# A helical minibinder against a Cystobacterineae DUF559 protein

The binder covers a surface of this DUF559 domain-containing protein from Cystobacterineae that includes one face of a helix, an acidic patch beside it and a neighbouring aromatic loop.

Target: MPKRKNVVSGDVPEHMKDLAQENRENPTEAEAILWKQLMNKNLGVTFWRQHCLNIDDHNYIVDFFCESLNLVVEVDGPAHQFNQKNDAIREWRIKKLGTRMMRFSNEEVLKNPKRVANKILNAMNEI

Starting binder, 65 residues: MTPKEIADAYFDEFLGNSPMEAYFRRAFASGDIEGLERAKERFAADKTTRRVLRLLIRKLREVLA

The predicted pose of the binder on its target:
């Protein structure tokens, strides 16, 4: 099982905790719908929402995180014009420590949240 | 926290390397809440930018109150 260094809430700066809490209190519609599929061990594992990761002096907030599977699940809107390079660097950093990432569009989650949950479940069983 | 300190904590980590970073920092330092609200709506599809701006605007209103 790959290990991640410094992925504990105690190492997270206060401004990161503030933003994560703000995001938990103000989810997008797609995030709220997917959370209902993931919460309370509905897929057999614990997911945390708006979870802070510290990687090599960089702090990131991810939409959903399962520690036992080292899995990040994100719900993204359409591509935006000026953050694409930063998104690629963020994804590369998260993945280089062995963390898996799955991305779903807002539309996919809104249209069929159970199908998205099944895709996550299938990915979990491929380990 | 001063408006500058708030901006420094959040812009470097979330909005750094953005072409709009200088505009956001200037608007925040000058207390231009209306300009920041318009910027937030311009980036409606980018949830990361919206969330950071939403939080920063709320903190700016608290400091300026």
């Amino acid at each position: 099982m790959p290990k991640r260094k410094n992925v504990v809430s105690g190492d997270v700066p206060e401004h990161m905790k503030d933003l994560a809490q703000e995001n938990r209190e103000n989810p997008t519609e797609a995030e709220a719908i997917l959370w209902k599929q993931l919460m309370n061990k509905n897929l057999g594992v614990t997911f945390w929402r708006q979870h802070c990761l510290n990687i090599d002096d960089h702090n990131y907030i991810v939409d959903f995180f399962c520690e036992s599977l080292n899995l990040v699940v994100e719900v993204d809107g359409p591509a935006h014009q000026f953050n694409q390079k930063n998104d690629a660097i963020r994804e590369w950093r998260i993945k280089k420590l062995g963390t898996r990432m799955m991305r779903f569009s807002n539309e996919e989650v809104l249209k069929n949240p159970k199908r998205v949950a099944n895709k996550i479940l299938n990915a979990m069983n491929e380990i | 926290m001063t408006p500058k300190e708030i901006a420094d904590a959040y812009f470097d980590e979330f909005l750094g390397n953005s072409p709009m970073e200088a505009y956001f920092r200037r608007a925040f330092a000058s207390g231009d809440i209306e300009g920041l609200e318009r910027a937030k709506e311009r980036f409606a599809a980018d949830k990361t930018t919206r969330r950071v701006l939403r939080l920063l605007i709320r903190k700016l209103r608290e400091v300026l109150a």

The binder's first helix meets target H15, M16 and L19, and the loop that follows rests on target F82. Its fourth helix offers lysines and arginines to target D18, E22, E31 and D63. All structures and outcomes here come from computation, and none has been checked at the bench.

## The fourth helix and the acidic patch

Trial 1 makes R51→S, and predicted affinity is lower. Binder R51 lies against target N23 and forms a salt bridge with E31. With serine, the complex cannot be modelled reliably, plausibly because such a short, neutral side chain cannot replace that charge pair. Arginine stays.

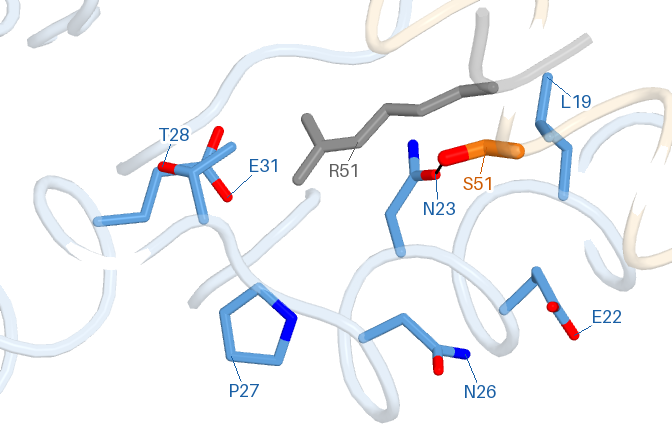
R51→S near target N23 and E31, with the old side chain in gray, the new one in orange and target residues in blue. Throughout, dashed lines are the polar contacts of just the one model drawn; a bond that most other predictions lack is treated as absent in the text.

In trial 2, L55→F leaves predicted affinity essentially unchanged. The leucine on the fourth helix covers target D18, L19 and E22, while the ring trades E22 for H15. Elsewhere, binder Y10 gains target M16, but binder E13 and R54 lose hydrogen bonds. Gains and losses may cancel, and leucine is retained.

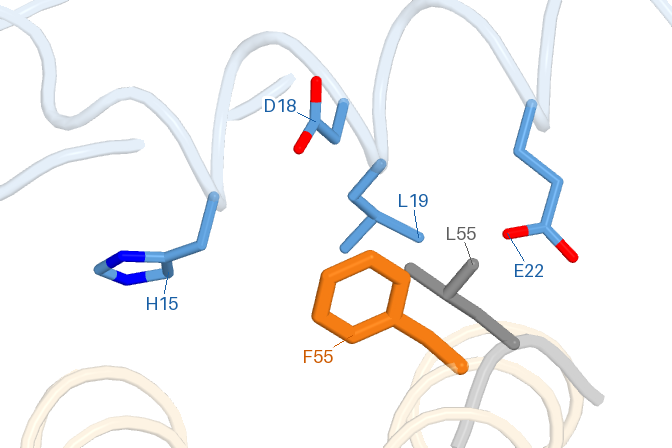
L55→F beside target H15, D18, L19 and E22.

Trial 3 combines P19→I and K47→Q, and the calculation strongly disfavors the pair. Binder P19 had rested on target F82, while K47 paired with target E31 and D63 and hydrogen-bonded to the V75 backbone. No dependable binding mode emerges. Removing a positive charge from between acids is a likely cause, but losing the loop's rigid proline could also matter. Both are dropped.

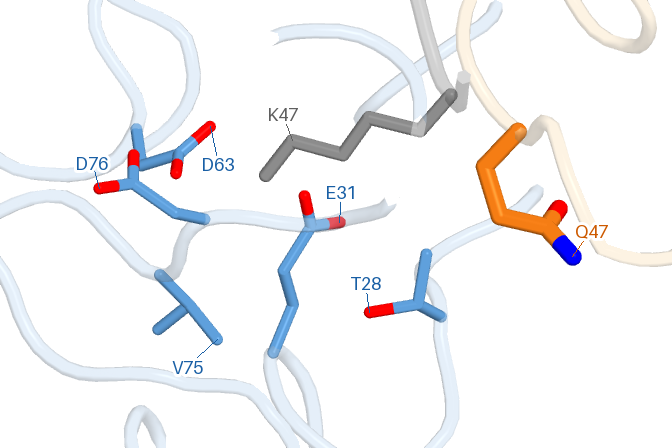
K47→Q among target T28, E31, D63 and V75.

## The first helix and its loop

With A9→L and N17→G in trial 4, predicted affinity is higher. Leucine on the first helix still packs against target H15, although alanine's backbone hydrogen bond is gone, and binder E13 now leans on H15 too. Loop position 17 goes from grazing target N86 to grazing F82. Fuller coverage of the histidine or a more accommodating loop could explain the gain. This becomes the best design so far.

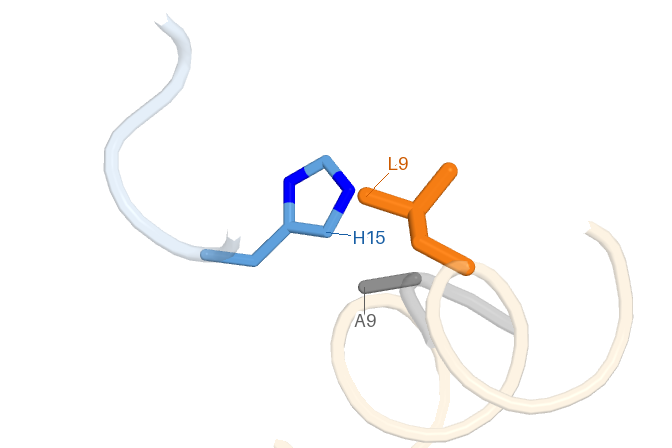
A9→L next to target H15.

## Along the target helix

Trial 5, R51→N with L55→Q, is disfavored by the calculation. Asparagine hydrogen-bonds to target N23 but gives up arginine's links to E31 and the N26 backbone. Glutamine stays against target D18 and L19 and hydrogen-bonds to E22, while binder S18 and P19 leave F82. The new polar contacts apparently fail to cover the losses, so neither mutation is kept.

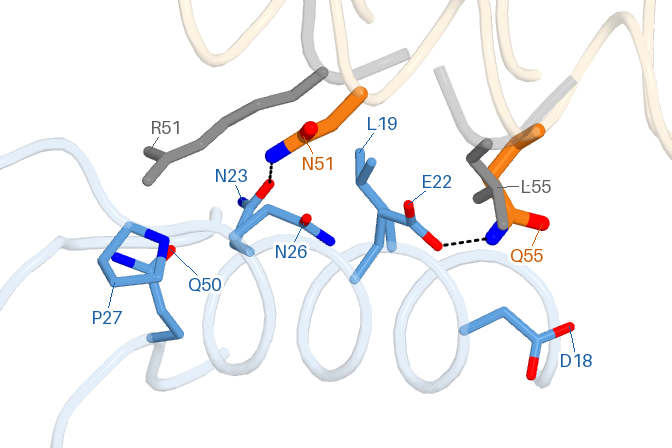
R51→N and L55→Q facing target D18, L19, E22 and N23.

Predicted affinity rises in trial 6, which makes K59→I. The lysine, late in the fourth helix, had a salt bridge with target D18, whereas isoleucine has no persistent partner. Meanwhile binder Y10 gains target L19, and binder D46 gains A79. The bridge seems dispensable, and the benefit may come indirectly from how the binder sits. I59 is carried forward.

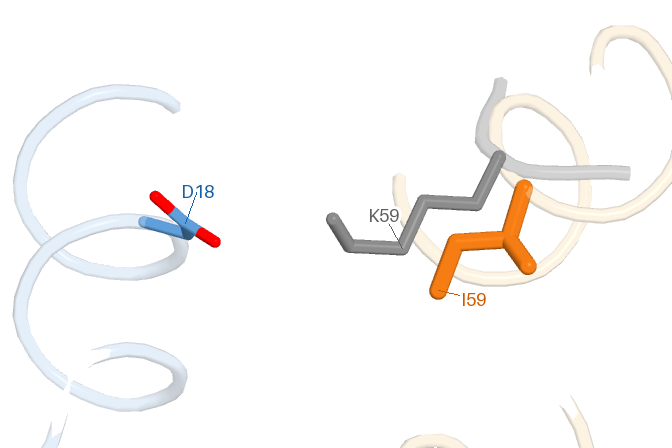
K59→I near target D18.

## Around target H15 and F82

Trial 7 pairs L9→I with G16→K, and the calculation shows no real preference. Isoleucine covers target H15 as leucine does, and the loop lysine only brushes F82, much like the glycine. Binder Y10 loses target L19, and binder K47 loses T28, at no evident net cost. The best design so far stands.

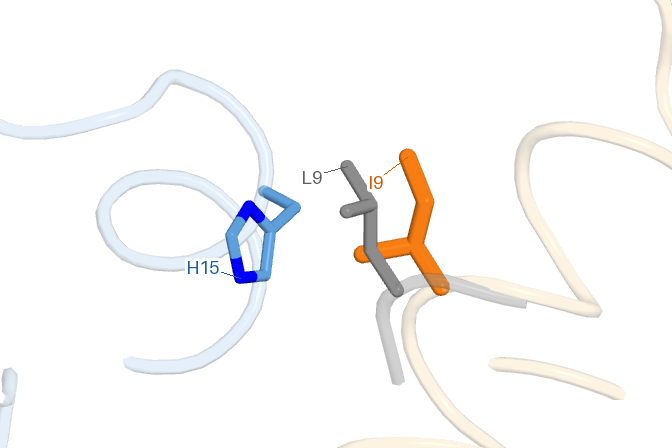
L9→I against target H15.

G16→A and A45→N, in trial 8, also leave predicted affinity about level. Both are peripheral loop positions: binder residue 16 still skims target F82, and residue 45 loses its faint touch on A79. Binder V52 also comes off target L19. Neither new side chain finds a firm partner, and neither is adopted.

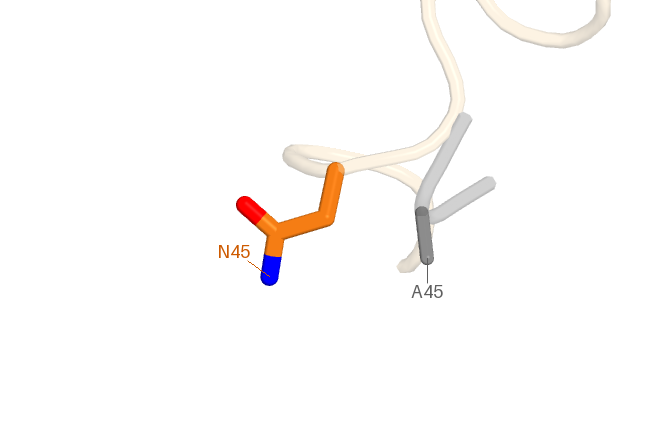
A45→N, with the old binder laid onto the new pose and no target residue close enough to draw.

Trial 9 introduces L9→Y and V52→I, with little change in predicted affinity. Tyrosine extends from target H15 to M16 and hydrogen-bonds to target N59, while isoleucine on the fourth helix only grazes the L19 that valine packed against. The binder shifts, and its E13 and F14 release target H15 and L19, respectively. This looks like an even exchange, and it is not kept.

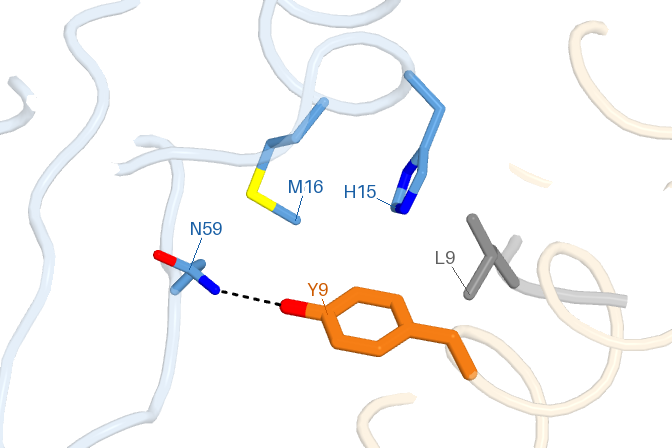
L9→Y with target H15, M16 and N59.

In trial 10, G17→Q with S18→G gives much lower predicted affinity. Glutamine just reaches target N83, glycine largely gives up serine's packing on F82, and binder D46 loses target A79. These modest changes do not fully explain so large a drop. Moving the glycine along by one residue may disturb the loop's shape. Both mutations are discarded.

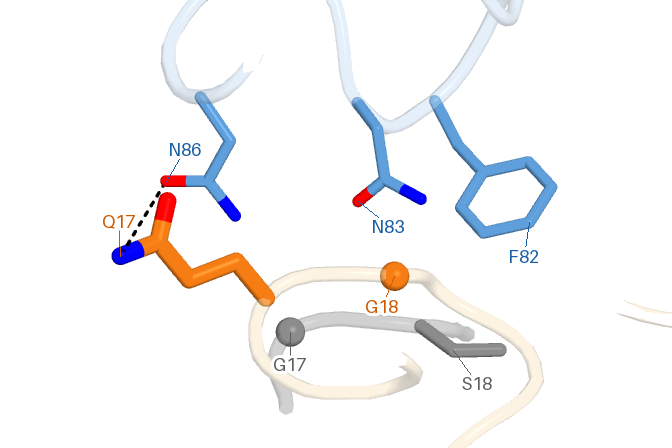
G17→Q and S18→G near target F82, N83 and N86.

## Target E22 and N26

The calculation strongly disfavors R54→Y in trial 11. This fourth-helix arginine lies against target E22 and N26, forming a salt bridge with the first and a hydrogen bond with the second. The tyrosine variant cannot be placed with confidence. A neutral, rigid ring presumably cannot reproduce that charge and reach, so R54 remains.

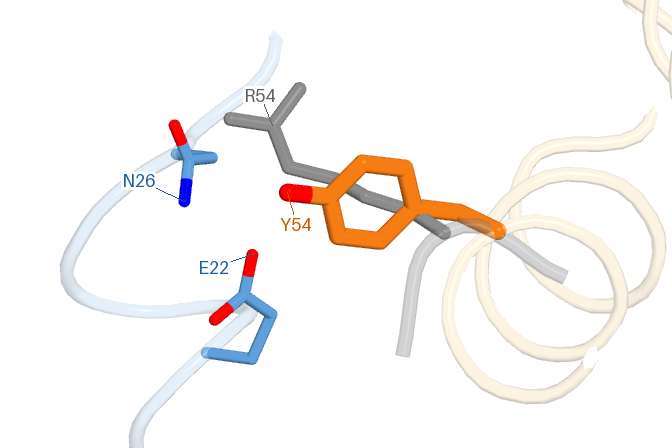
R54→Y beside target E22 and N26.

## The binder loop near F82

Trial 12 makes G16→K and M20→G, and predicted affinity is higher. Binder K16 only brushes target F82, and position 20 has no lasting contact before or after. Binder Y10 and D46 even lose target L19 and A79, so the contacts do not explain the gain. G16→K brought no net benefit alongside L9→I, which hints at a role for G20 without isolating it. Both enter the best design so far.

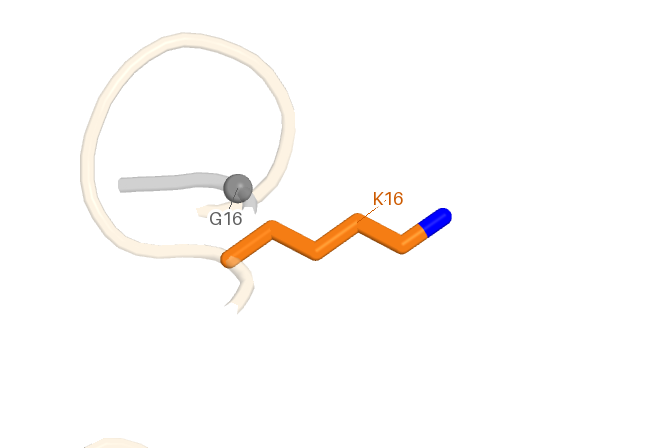
G16→K, with no target residue near enough to be drawn.

## The charged face of the fourth helix

R51→Y, R54→V and R58→V together make predicted affinity far lower in trial 13. The arginines had paired with target E31, E22 and E25 and hydrogen-bonded to N26. Without them, the binder finds no convincing position, as might be expected when uncharged, largely hydrophobic side chains face an acidic surface. All are rejected, though their shares cannot be separated.

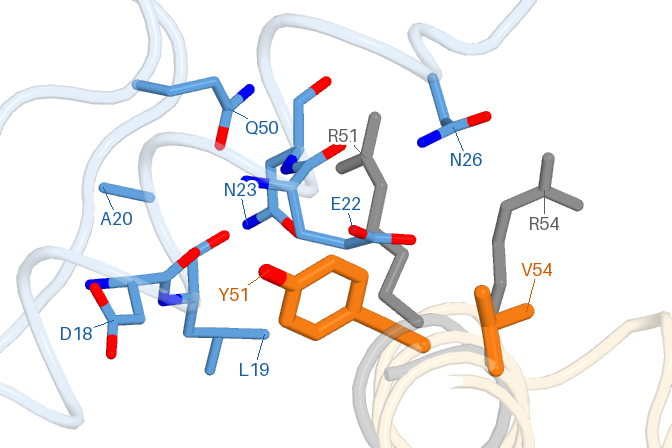
R51→Y and R54→V near target E22, N23 and N26, with the variant laid onto the earlier design's pose.

Trial 14 tests R51→E with R54→N, and predicted affinity falls sharply. The binding mode is again uncertain. Glutamate would put a negative charge where arginine paired with target E31, and asparagine cannot form a salt bridge with E22. Repulsion may add to the lost attraction, and both arginines stay.

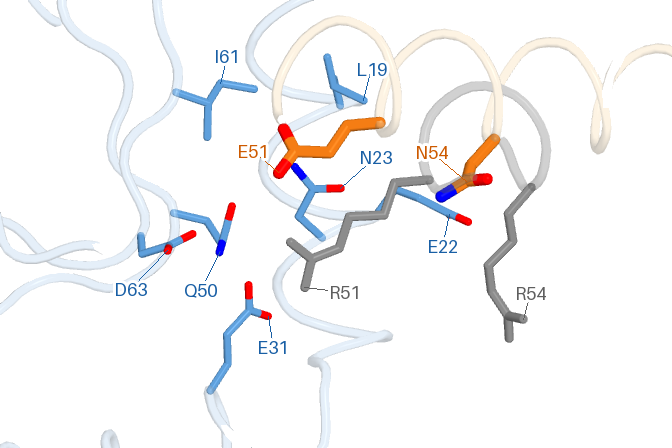
R51→E and R54→N near target E22, N23, E31 and D63.

For F14→M and R54→L in trial 15, predicted affinity is lower. Methionine on the first helix keeps phenylalanine's packing on target M16 and L19. Leucine, however, scarcely reaches target E22 and loses N26, even as binder D46 gains contacts with target Q81 and F82. Given trial 11, losing R54 is the likelier cause. Neither is carried forward.

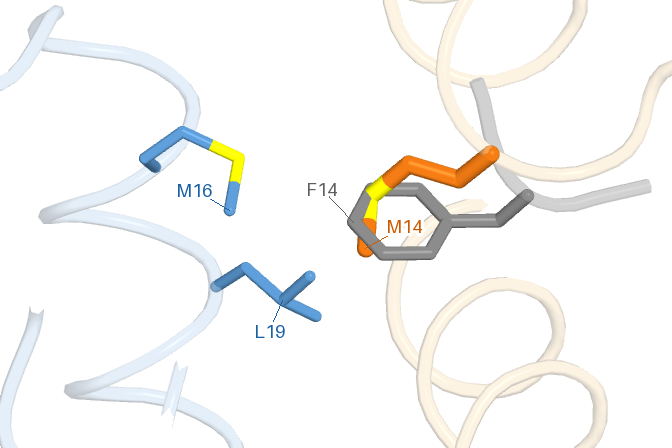
F14→M against target M16 and L19.

Trial 16 combines I33→V, T49→S and R58→K, and is favored by the calculation. Binder position 33, on the third helix, has no stable target contact, and position 49 skims target F82 with either side chain. K58 keeps arginine's salt bridge to target E22 but drops E25. No new contact accounts for the gain, and no single mutation can take the credit. All three are kept.

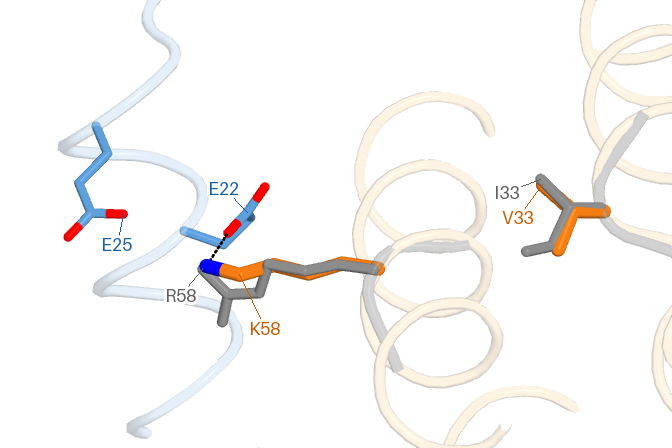
R58→K and I33→V, shown with target E22 and E25.

## What the target surface asks for

The design from trial 16 is the best overall, with a confidently modelled interface and much higher predicted affinity than the start. It carries A9→L, G16→K, N17→G, M20→G, I33→V, T49→S, R58→K and K59→I.

Final binder: MTPKEIADLYFDEFLKGSPGEAYFRRAFASGDVEGLERAKERFAADKTSRRVLRLLIKILREVLA

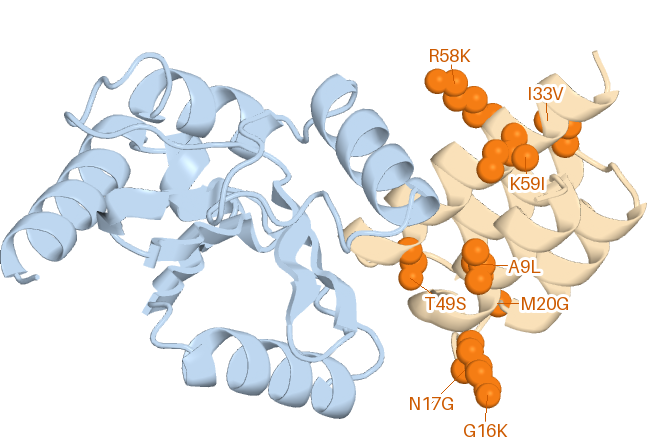
The final complex, with the target in pale blue, the binder in pale orange and side chains that differ from the start as orange spheres.

The predictions favor long, positively charged side chains along the binder's fourth helix. R51 serves target E31 and N23, and R54 serves E22 and N26; each is costly to replace even on its own. K47 between target E31 and D63 also looks important, although it was changed only alongside P19. Lysine suffices at binder position 58, and position 59 is better served by isoleucine than by a lysine paired with target D18.

Beside these charges, the predictions favor nonpolar or aromatic cover for target H15, M16 and L19, supplied by binder L9, Y10, F14, V52 and L55, with some latitude in shape at positions 9 and 55. They also favor keeping the loop's G17, S18 and P19, the last two resting on target F82. The changes to avoid are neutral or acidic replacements for the central arginines and moving the loop's glycine from position 17 to 18.